User: The target is branched-chain amino acid dehydrogenase (deaminating) from Actinomycetota.

Target sequence: MDVFDRIGADDYEQVVFCHDRGTGLRAIVAVHSTRLGPALGGTRFYPYPSEADGLEDVLRLARGMTYKAAAAGLDLGGGKAVIFGDPRRDKSEALLRAYARHVEALGGRYLTAEDVGTTQADMDIVRRETRFVTGVSRELGGSGDPSDATAYGVLWAMKAVAQRLWGDTSLVGRHVAVAGVGKVGRALVGHLAEERARVTVADVTPVAVEWAVTEVGAEVVAVEKIHAVECDIYSPCALGGVLNTSTIPELRCAAVLGSANNQLADGAASARLLADAGVLYAPDFVVNAGGLINIAEELAPGGYHPDLARAAVRRIFDTLTSVLSAAEQDGVTTAEAADRRAQDRIAALSAVHQIRIPS

Starting minibinder: MSKVEAVFRTLKALIEENPDEVDPESLQAWFAQALEENPDLTDEEEEEAGDLFADELEKINELEYPDMTYPAAQFLAEIIIDELEAQQ

Folding the sequences together gives this model.
């Protein structure tokens, strides 16, 4: 791989290779953009088949974070880190602290968090060497489990869709089919019950299904059938790639929106197919941004305040409303409209950063 | 070894037996099978297992398909086992 050709193609600001012989640390930190603010992205710990695979992964993920944060209306850029190795064999406190000192050396240009292969406990170890880490335990000022914030954001996105489709933000009597009753899905189902919606659920975990039936009176279907339930809203909260050439023709809903990442199996093609089927798709990275918005509140000057975080998450309603309006006005898919919104925010605010602020 | 950890050791074995078939749908089916093969969990233990699985699956869903899912997905069970052992 020609590294400068690859990083030049998408205009990455900085790529840092980190090494420490004593701990065995080998890591790459990618800073895609700080145009909107510090680059935020998690630390992935993974035994990549090659250095080239690790470099490609960190670059793609860092760029993705830039657009996700911009679409959410945050003052954050995009970054990511990968640590090469088997997290079971190679992870140690010493390795994580060596990594954290490399993060500290970036001087706040990069803020890390957990990702595949790392945990909240690992972020607490990283925090011992740097303040440029989020997703730490509550004892260290962290926001805790983001699942409530993610579910709250999905709820407000559903209210925006309800306003768009039915002229009323109320979910009373609406039928919502929720795929996945993990932490996020369970919180969402709880919100829907409080809203007096009808709920159908699917999950492979028997206790999750039993909870939904017993506590909120949900109907149950097999996981293979949840997308085909006749309902107002289908809410994917488990698997990615669930909106594809096989499932989209089987949809019996007016709208699709949920917490799962990467719901569209083939991006633009899947979005077009949904539009052609007359199904409103609310873009997953807009709808599920509540967790990101919540964790970003850890960075506020006064620290994390739950009421401020919940108020910030409610703004997903306005963001999605704007995306839906833009899609209609411009004659593009909702996915295209969300992408344009992110690009426009980056462009509009990049010029402001020409105003130098002394360190 | 906790009963929750035993679920994920069963899942790990299923992943290792089927290395060319690892994707999110297969992981979900194998997790269901791992629960069936470990039937003596309390409701609290089963909920913990489901939550751990869902949390790691969420991270895997952030990967772009199909290029990167297989490498991360193959270690899902091991990551969860490591987290459980670190709590002991």
């Amino acid at each position: 791989m020609d590294v400068f050709d690859r990083i030049g193609a998408d205009d990455y600001e900085q790529v840092v290779f980190c090494h420490d012989r004593g701990t065995g640390l080998r890591a790459i930190v990618a800073v895609h953009s700080t145009r909107l603010g510090p680059a935020l992205g998690g630390t992935r710990f993974y035994p990549y088949p090659s250095e080239a695979d690790g470099l490609e992964d960190v670059l793609r993920l860092a760029r993705g974070m830039t657009y996700k944060a911009a679409a959410a209306g945050l003052d954050l850029g995009g970054g990511k880190a990968v640590i090469f190795g088997d997290p079971r064999r190679d992870k140690s406190e010493a390795l994580l602290r060596a990594y954290a000192r490399h993060v500290e050396a970036l001087g706040g240009r990069y803020l890390t968090a957990e990702d595949v292969g790392t945990t909240q406990a690992d972020m607490d170890i990283v925090r011992r060497e740097t303040r440029f880490v989020t997703g730490v335990s509550r004892e260290l000022g962290g926001s805790g489990d983001p699942s409530d914030a993610t579910a709250y954001g999905v709820l407000w996105a559903m209210k925006a869709v309800a306003q768009r489709l039915w002229g009323d933000t109320s979910l009373v009597g609406r039928h919502v089919a929720v795929a996945g009753v993990g932490k996020v899905g369970r919180a969402l189902v709880g919100h829907l019950a409080e809203e007096r919606a009808r709920v159908t659920v699917a999950d492979v975990t028997p206790v999750a299904v039993e909870w939904a039936v017993t506590e909120v009176g949900a109907e149950v279907v097999a996981v293979e059938k949840i997308h085909a339930v006749e309902c107002d809203i289908y809410s994917p909260c488990a698997l990615g790639g669930v909106l594809n050439t096989s499932t989209i023709p089987e949809l019996r809903c007016a709208a699709v929106l949920g917490s799962a990442n990467n719901q569209l199996a083939d991006g633009a093609a899947s979005a077009r197919l949904l539009a052609d089927a007359g199904v409103l798709y609310a873009p997953d990275f807009v709808v599920n941004a509540g967790g990101l918005i919540n964790i970003a509140e850890e960075l506020a000057p006064g620290g994390y305040h739950p009421d401020l975080a919940r108020a910030a998450v409610r703004r997903i309603f306005d963001t999605l409303t704007s995306v839906l309006s833009a899609a209609e006005q411009d004659g593009v898919t909702t996915a295209e409209a969300a992408d344009r919104r992110a690009q426009d925010r980056i462009a509009a605010l990049s010029a402001v950063h020409q105003i130098r602020i002394p360190s | 070894m906790s009963k929750v950890e035993a679920v994920f050791r069963t899942l790990k074995a299923l992943i290792e037996e089927n290395p060319d078939e690892v994707d999110p749908e297969s992981l979900q089916a194998w997790f269901a099978q791992a629960l069936e093969e470990n039937p003596d969990l309390t409701d609290e233990e089963e909920e913990e297992a489901g939550d751990l699985f869902a949390d790691e699956l969420e991270k895997i869903n952030e990967l772009e398909y199909p290029d990167m899912t297989y490498p991360a997905a193959q270690f899902l069970a091991e990551i969860i086992i490591d987290e459980l052992e670190a709590q002991q």

All structures and binding outcomes here are computed predictions, not measurements.

What happens when the binder's Asp51 goes to Trp and Met68 to His?

Expert: This variant ranks far lower than the start, which remains the running best. Asp51 forms a salt bridge with the target's Arg186. Trp51 lies against target residues Arg186, Val207, Ala208 and Trp211, but offers no charge. His68 leaves the target's Tyr48 and hydrogen-bonds to its Ala265 backbone. The binder shifts, and helix 2 loses contacts with the target's Val204, Thr205 and Leu239. The broken salt bridge is a plausible cause, though the two edits cannot be separated.

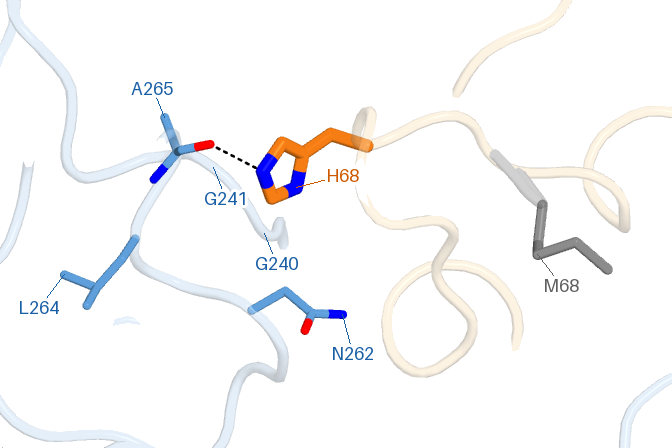
Met68 to His near target Gly241, Asn262 and Ala265, with the old binder overlaid on the new pose, the old side chain gray, the new orange and the target blue. Each close-up shows one of several predicted models, with close polar atoms joined by dashes; the discussion ignores those that don't recur across predictions.

User: What about Met68 to Tyr alone?

Expert: It ranks about level with the start and is not kept. Methionine in this loop touches the target's Tyr48, while tyrosine finds no lasting partner, so that contact appears dispensable.

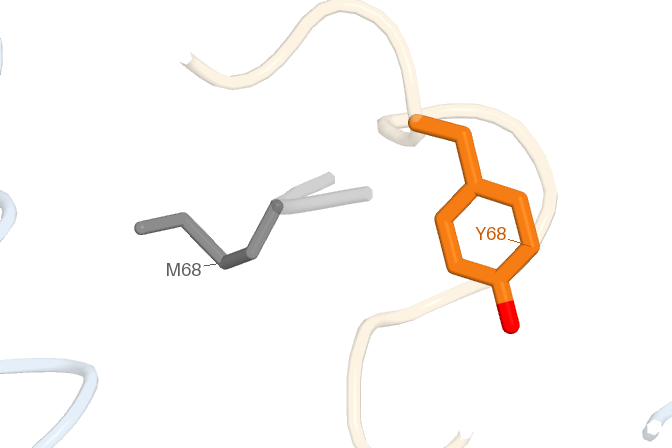
Met68 to Tyr, with the old binder overlaid on the new pose and no target residue near enough to draw.

User: And Tyr65 to Leu with Phe75 to Tyr?

Expert: Predicted binding is essentially unchanged, so the start stays. In the loop, Tyr65 has no stable contact, whereas Leu65 reaches the target's Asp57. On helix 4, either ring at position 75 rests against the target's Tyr46 and Pro47. Elsewhere, binder Phe31 gains target Val204, while binder Lys59 loses its salt bridge to target Glu114, so gains and losses may cancel.

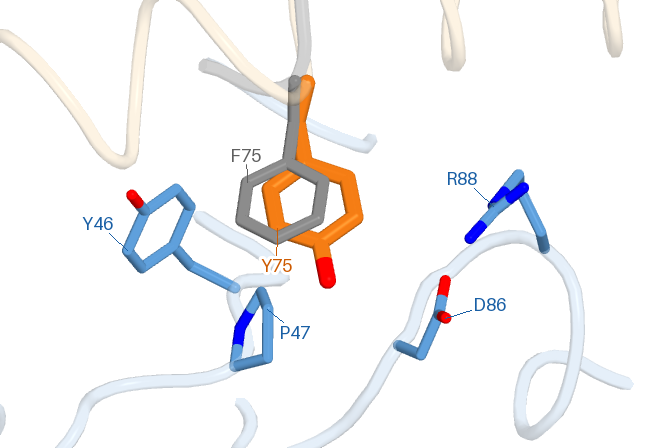
Phe75 to Tyr beside target Tyr46, Pro47, Asp86 and Arg88.

User: How does Tyr65 to Gly fare?

Expert: It is predicted to bind more tightly and becomes the running best. Glycine only grazes the target's Asn262, so the benefit is probably indirect. Binder Phe75 now also reaches the target's Pro87, Val116 and Gly117, although binder Pro71 and Glu83 lose contacts. Glycine allows backbone shapes that tyrosine and leucine resist, which may let helix 4 settle better.

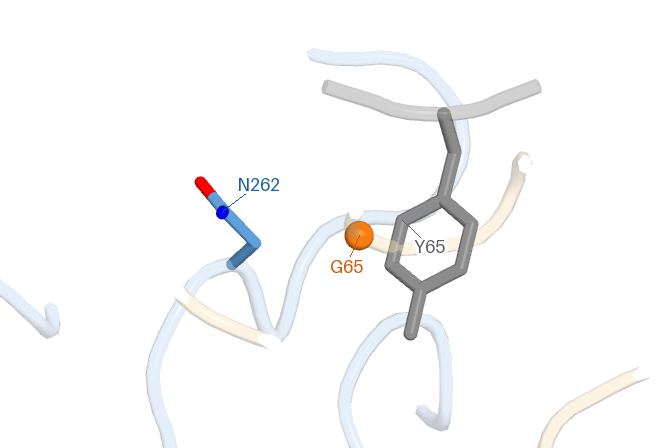
Tyr65 to Gly near target Asn262, with the old binder overlaid on the new pose.

User: What do Asn61 to Gln and Ile79 to Phe do?

Expert: Together they give a predicted gain, and both are carried forward. At the end of helix 3, Asn61 hydrogen-bonds to the target's backbone at Ala238, and the longer glutamine reaches it at Gly240 too. On helix 4, Ile79 only brushes the target's Pro87 and Arg88, while the larger phenylalanine lies against its Gly117 and Thr119. Binder Asp82 also gains a salt bridge with target Arg88. Either edit, or both, could be responsible.

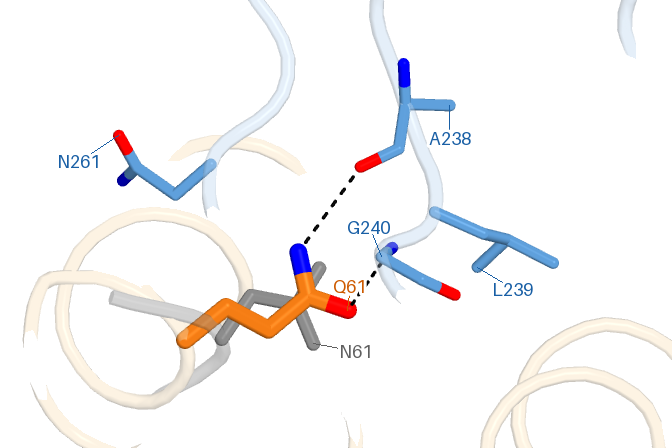
Asn61 to Gln beside target Ala238, Leu239, Gly240 and Asn261.

User: What about Glu47 to Met with Asp82 to Gly?

Expert: The calculation favors this pair, making it the running best. Glu47, on helix 3, gives up a salt bridge with the target's Arg186, and methionine instead lies along that arginine and the target's Val207 and Ala208. Gly82 loses the bridge to target Arg88, but binder Glu85 takes it over. Binder Gln61 also loses its bond to target Ala238. A flexible nonpolar side chain may suit the patch facing position 47, though neither edit is tested alone.

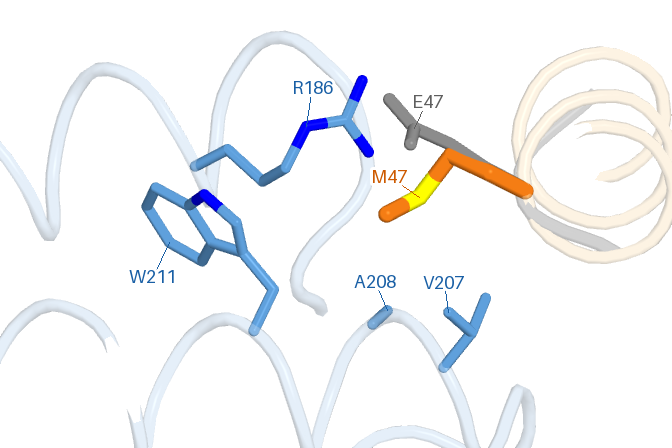
Glu47 to Met among target Arg186, Val207, Ala208 and Trp211.

User: And Asp43 to Ser with Glu85 to Tyr?

Expert: There is no clear predicted gain or loss, and neither is kept. Asp43, early in helix 3, touches the target's Val207 but sits near its like-charged Glu210. Serine removes the repulsion and most of the contact. Tyr85 loses the salt bridge to target Arg88 without replacing it. These effects may offset each other, or each may be small.

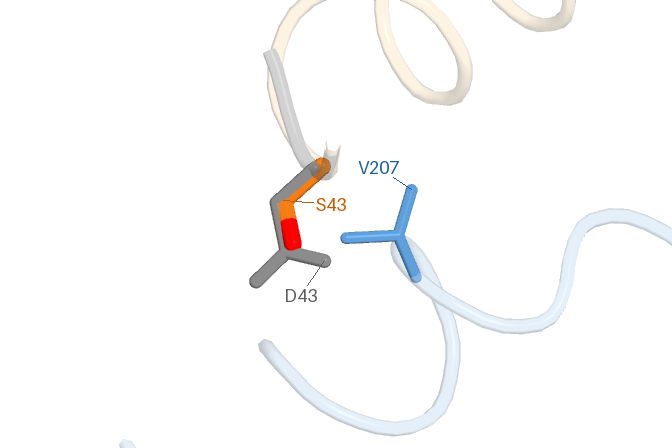
Asp43 to Ser next to target Val207.

User: What comes of Lys59 to Met and Phe75 to Trp?

Expert: The variant is expected to bind about as well as the running best, which stays. On helix 3, Met59 keeps contact with the target's Asp115 and Val116 but loses lysine's salt bridge to Glu114 and hydrogen bond to the Thr118 backbone. Trp75 covers much the same target surface as phenylalanine, minus Pro87. Unless tryptophan compensates, lysine's polar bonds seem to add little.

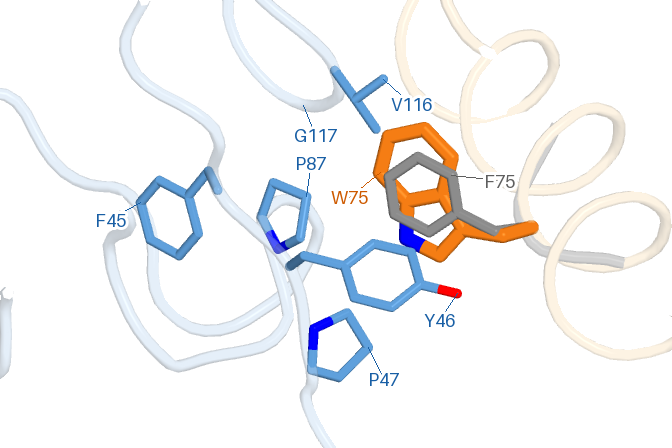
Phe75 to Trp among target Tyr46, Pro47, Pro87, Val116 and Gly117.

User: How about Asp51 to Lys with Glu78 to Trp?

Expert: That is a large predicted loss, and both edits are dropped. Lys51 still touches the target's Lys183, but puts a positive charge beside its Arg186, where aspartate makes a salt bridge. Binder Met47 also loses contact with that arginine. On helix 4, Glu78 scarcely reaches target Arg88, whereas Trp78 rests against it and hydrogen-bonds to target Asp86. Since position 78 gains contacts, the charge reversal is the likelier cause, consistent with the Trp51 variant.

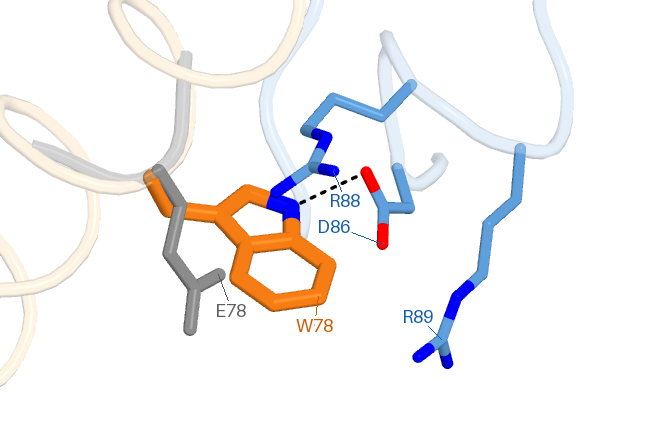
Glu78 to Trp beside target Asp86, Arg88 and Arg89.

User: What about Glu46 to Gln and Phe79 to Gln?

Expert: The ranking hardly moves, so neither is adopted. On helix 3, Gln46 preserves glutamate's fit against the target's Thr205, Pro206 and Val207, including the hydrogen bond to the Val207 backbone, which needs no charge. Gln79 retains target Pro87 but loses Gly117 and Thr119, suggesting that the ring at 79 is not essential.

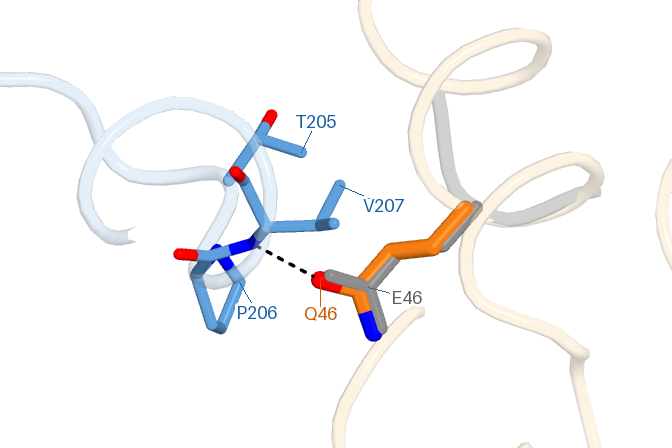
Glu46 to Gln against target Thr205, Pro206 and Val207.

User: And Gln28 to Ala with Leu63 to Phe?

Expert: The calculation has no real preference, and the running best stands. On helix 2, Ala28 keeps the target's Leu239 but loses its Val204. In the loop, Leu63 touches the target helix at Gly64 and Met65, and phenylalanine extends this to Leu61 and Lys68. Binder Glu64 also gains a salt bridge with target Arg60. The added contacts may merely balance the lost one.

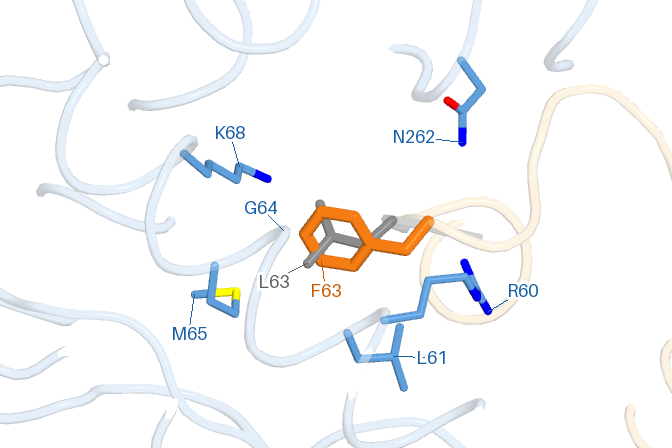
Leu63 to Phe beside target Arg60, Leu61, Gly64, Met65 and Lys68.

User: What do Glu46 to Met and Ile60 to Met give?

Expert: Predicted affinity stays about the same, and neither is carried forward. Met46 covers the target's Thr205 through Val207 without glutamate's hydrogen bond, and Met60, late in helix 3, touches target Val116 as isoleucine does. Taken with Gln46, this suggests that position 46 accepts long side chains of varied polarity.

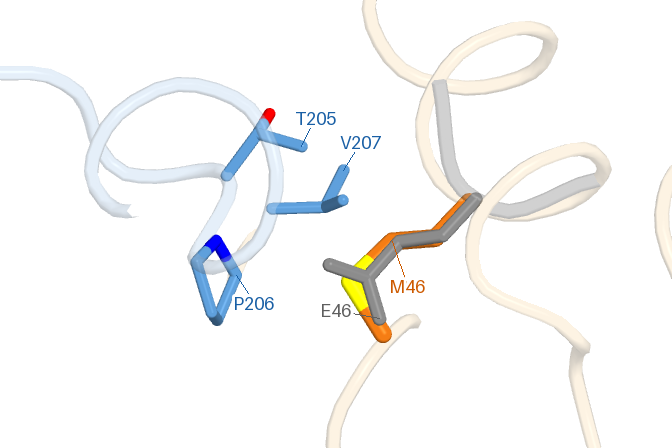
Glu46 to Met against target Thr205, Pro206 and Val207.

User: How does Asp43 to Asn with Phe75 to Leu compare?

Expert: It ranks alongside the running best without replacing it. Asn43 keeps the contact with target Val207 and removes the negative charge near target Glu210. Leu75 retains only Tyr46 of the target patch that phenylalanine covers, while binder Gln61 regains its bond to target Ala238. The contacts do not settle why shrinking position 75 costs so little.

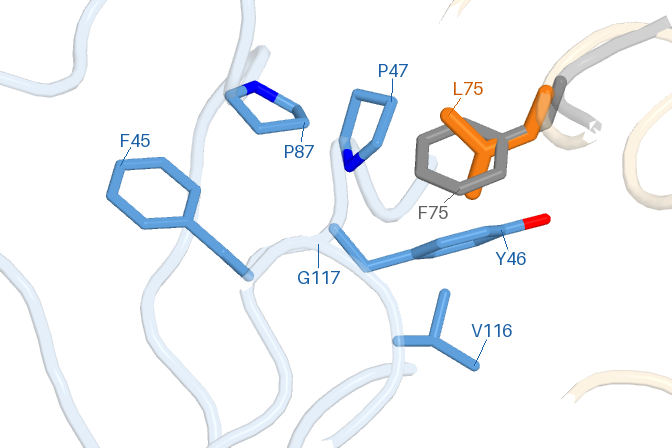
Phe75 to Leu with target Tyr46, Pro47, Pro87, Val116 and Gly117.

User: What about Gln28 to Ala with Pro66 to Ser?

Expert: This pair is neither favored nor disfavored, so it is left out. Gln28 lies against the target's Val204 and Leu239, while alanine here only skims Val204. In the loop, Ser66 trades proline's contact with target Ala265 for a faint touch on Gly240 and Gly241. New contacts from binder Gln61, Leu63 and Glu83 may compensate.

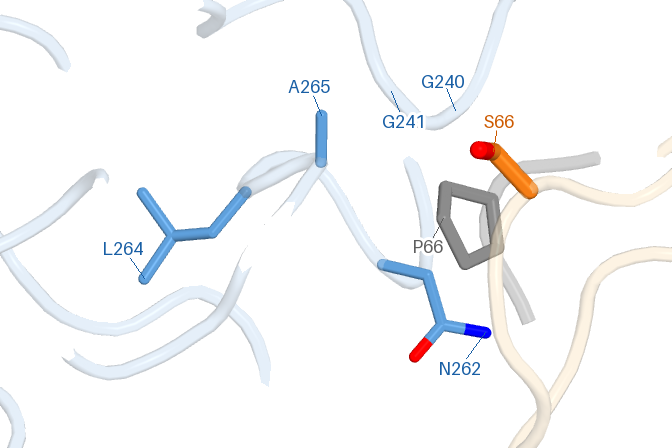
Pro66 to Ser near target Gly240, Gly241 and Ala265.

User: And Leu57 to Lys?

Expert: Expected binding is much the same, and leucine stays. Leu57, on helix 3, sits at the edge of the target's Ala238 and Leu239. Lysine hydrogen-bonds to the backbone of the first and lies against the second, and binder Glu58 rearranges its bonds to target Asn261. The cost of partly burying a charge may cancel the new bond.

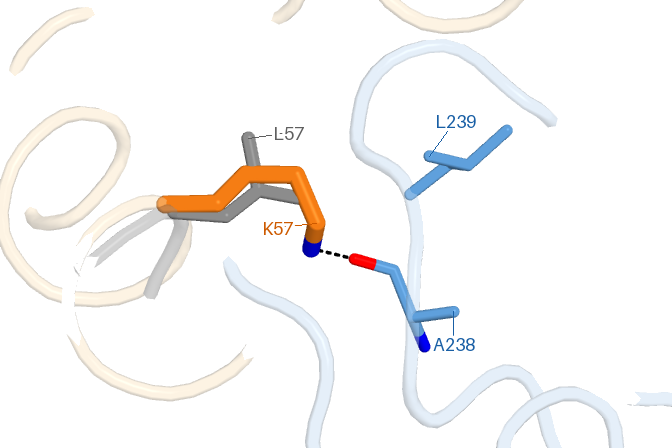
Leu57 to Lys beside target Ala238 and Leu239.

User: Which design ranks highest overall?

Expert: The one carrying Glu47 to Met, Asn61 to Gln, Tyr65 to Gly, Ile79 to Phe and Asp82 to Gly. It is predicted to bind far more tightly than the start, with a confidently modelled interface.

Final sequence: MSKVEAVFRTLKALIEENPDEVDPESLQAWFAQALEENPDLTDEEEMEAGDLFADELEKIQELEGPDMTYPAAQFLAEFIIGELEAQQ

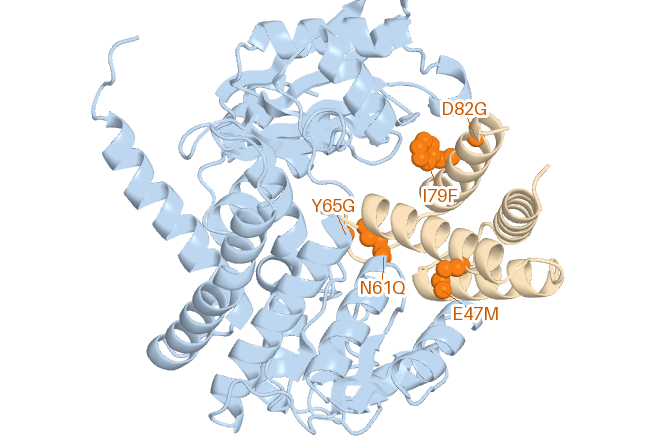
The whole final complex, with the target pale blue, the binder pale orange and side chains that differ from the start as orange spheres.

User: What does this target want from a binder?

Expert: The predictions favor acidic side chains on helix 3 facing the target's Arg186 and Lys183, supplied by binder Asp51 and Asp55, although Asp55 is never varied. Nearby, they favor covering the target's Val204 to Ala208 stretch, using helix 2, a long side chain at 46 and probably a nonpolar one at 47.

In the binder's loop, glycine at 65 is the only edit with a predicted gain on its own. Binder Gln61 anchors its backbone to target Asn262, and binder Phe75 and Phe79 cover the target surface around Tyr46, Pro87 and Gly117. Gln61, Phe79 and Gly82 are favored only within pairs, and neither ring appears indispensable.

The main thing to avoid is a bulky or positive residue at binder position 51. Both large predicted losses include one, though each has a second edit. Extra contacts, as at binder positions 57 and 63, do not reliably improve predicted binding.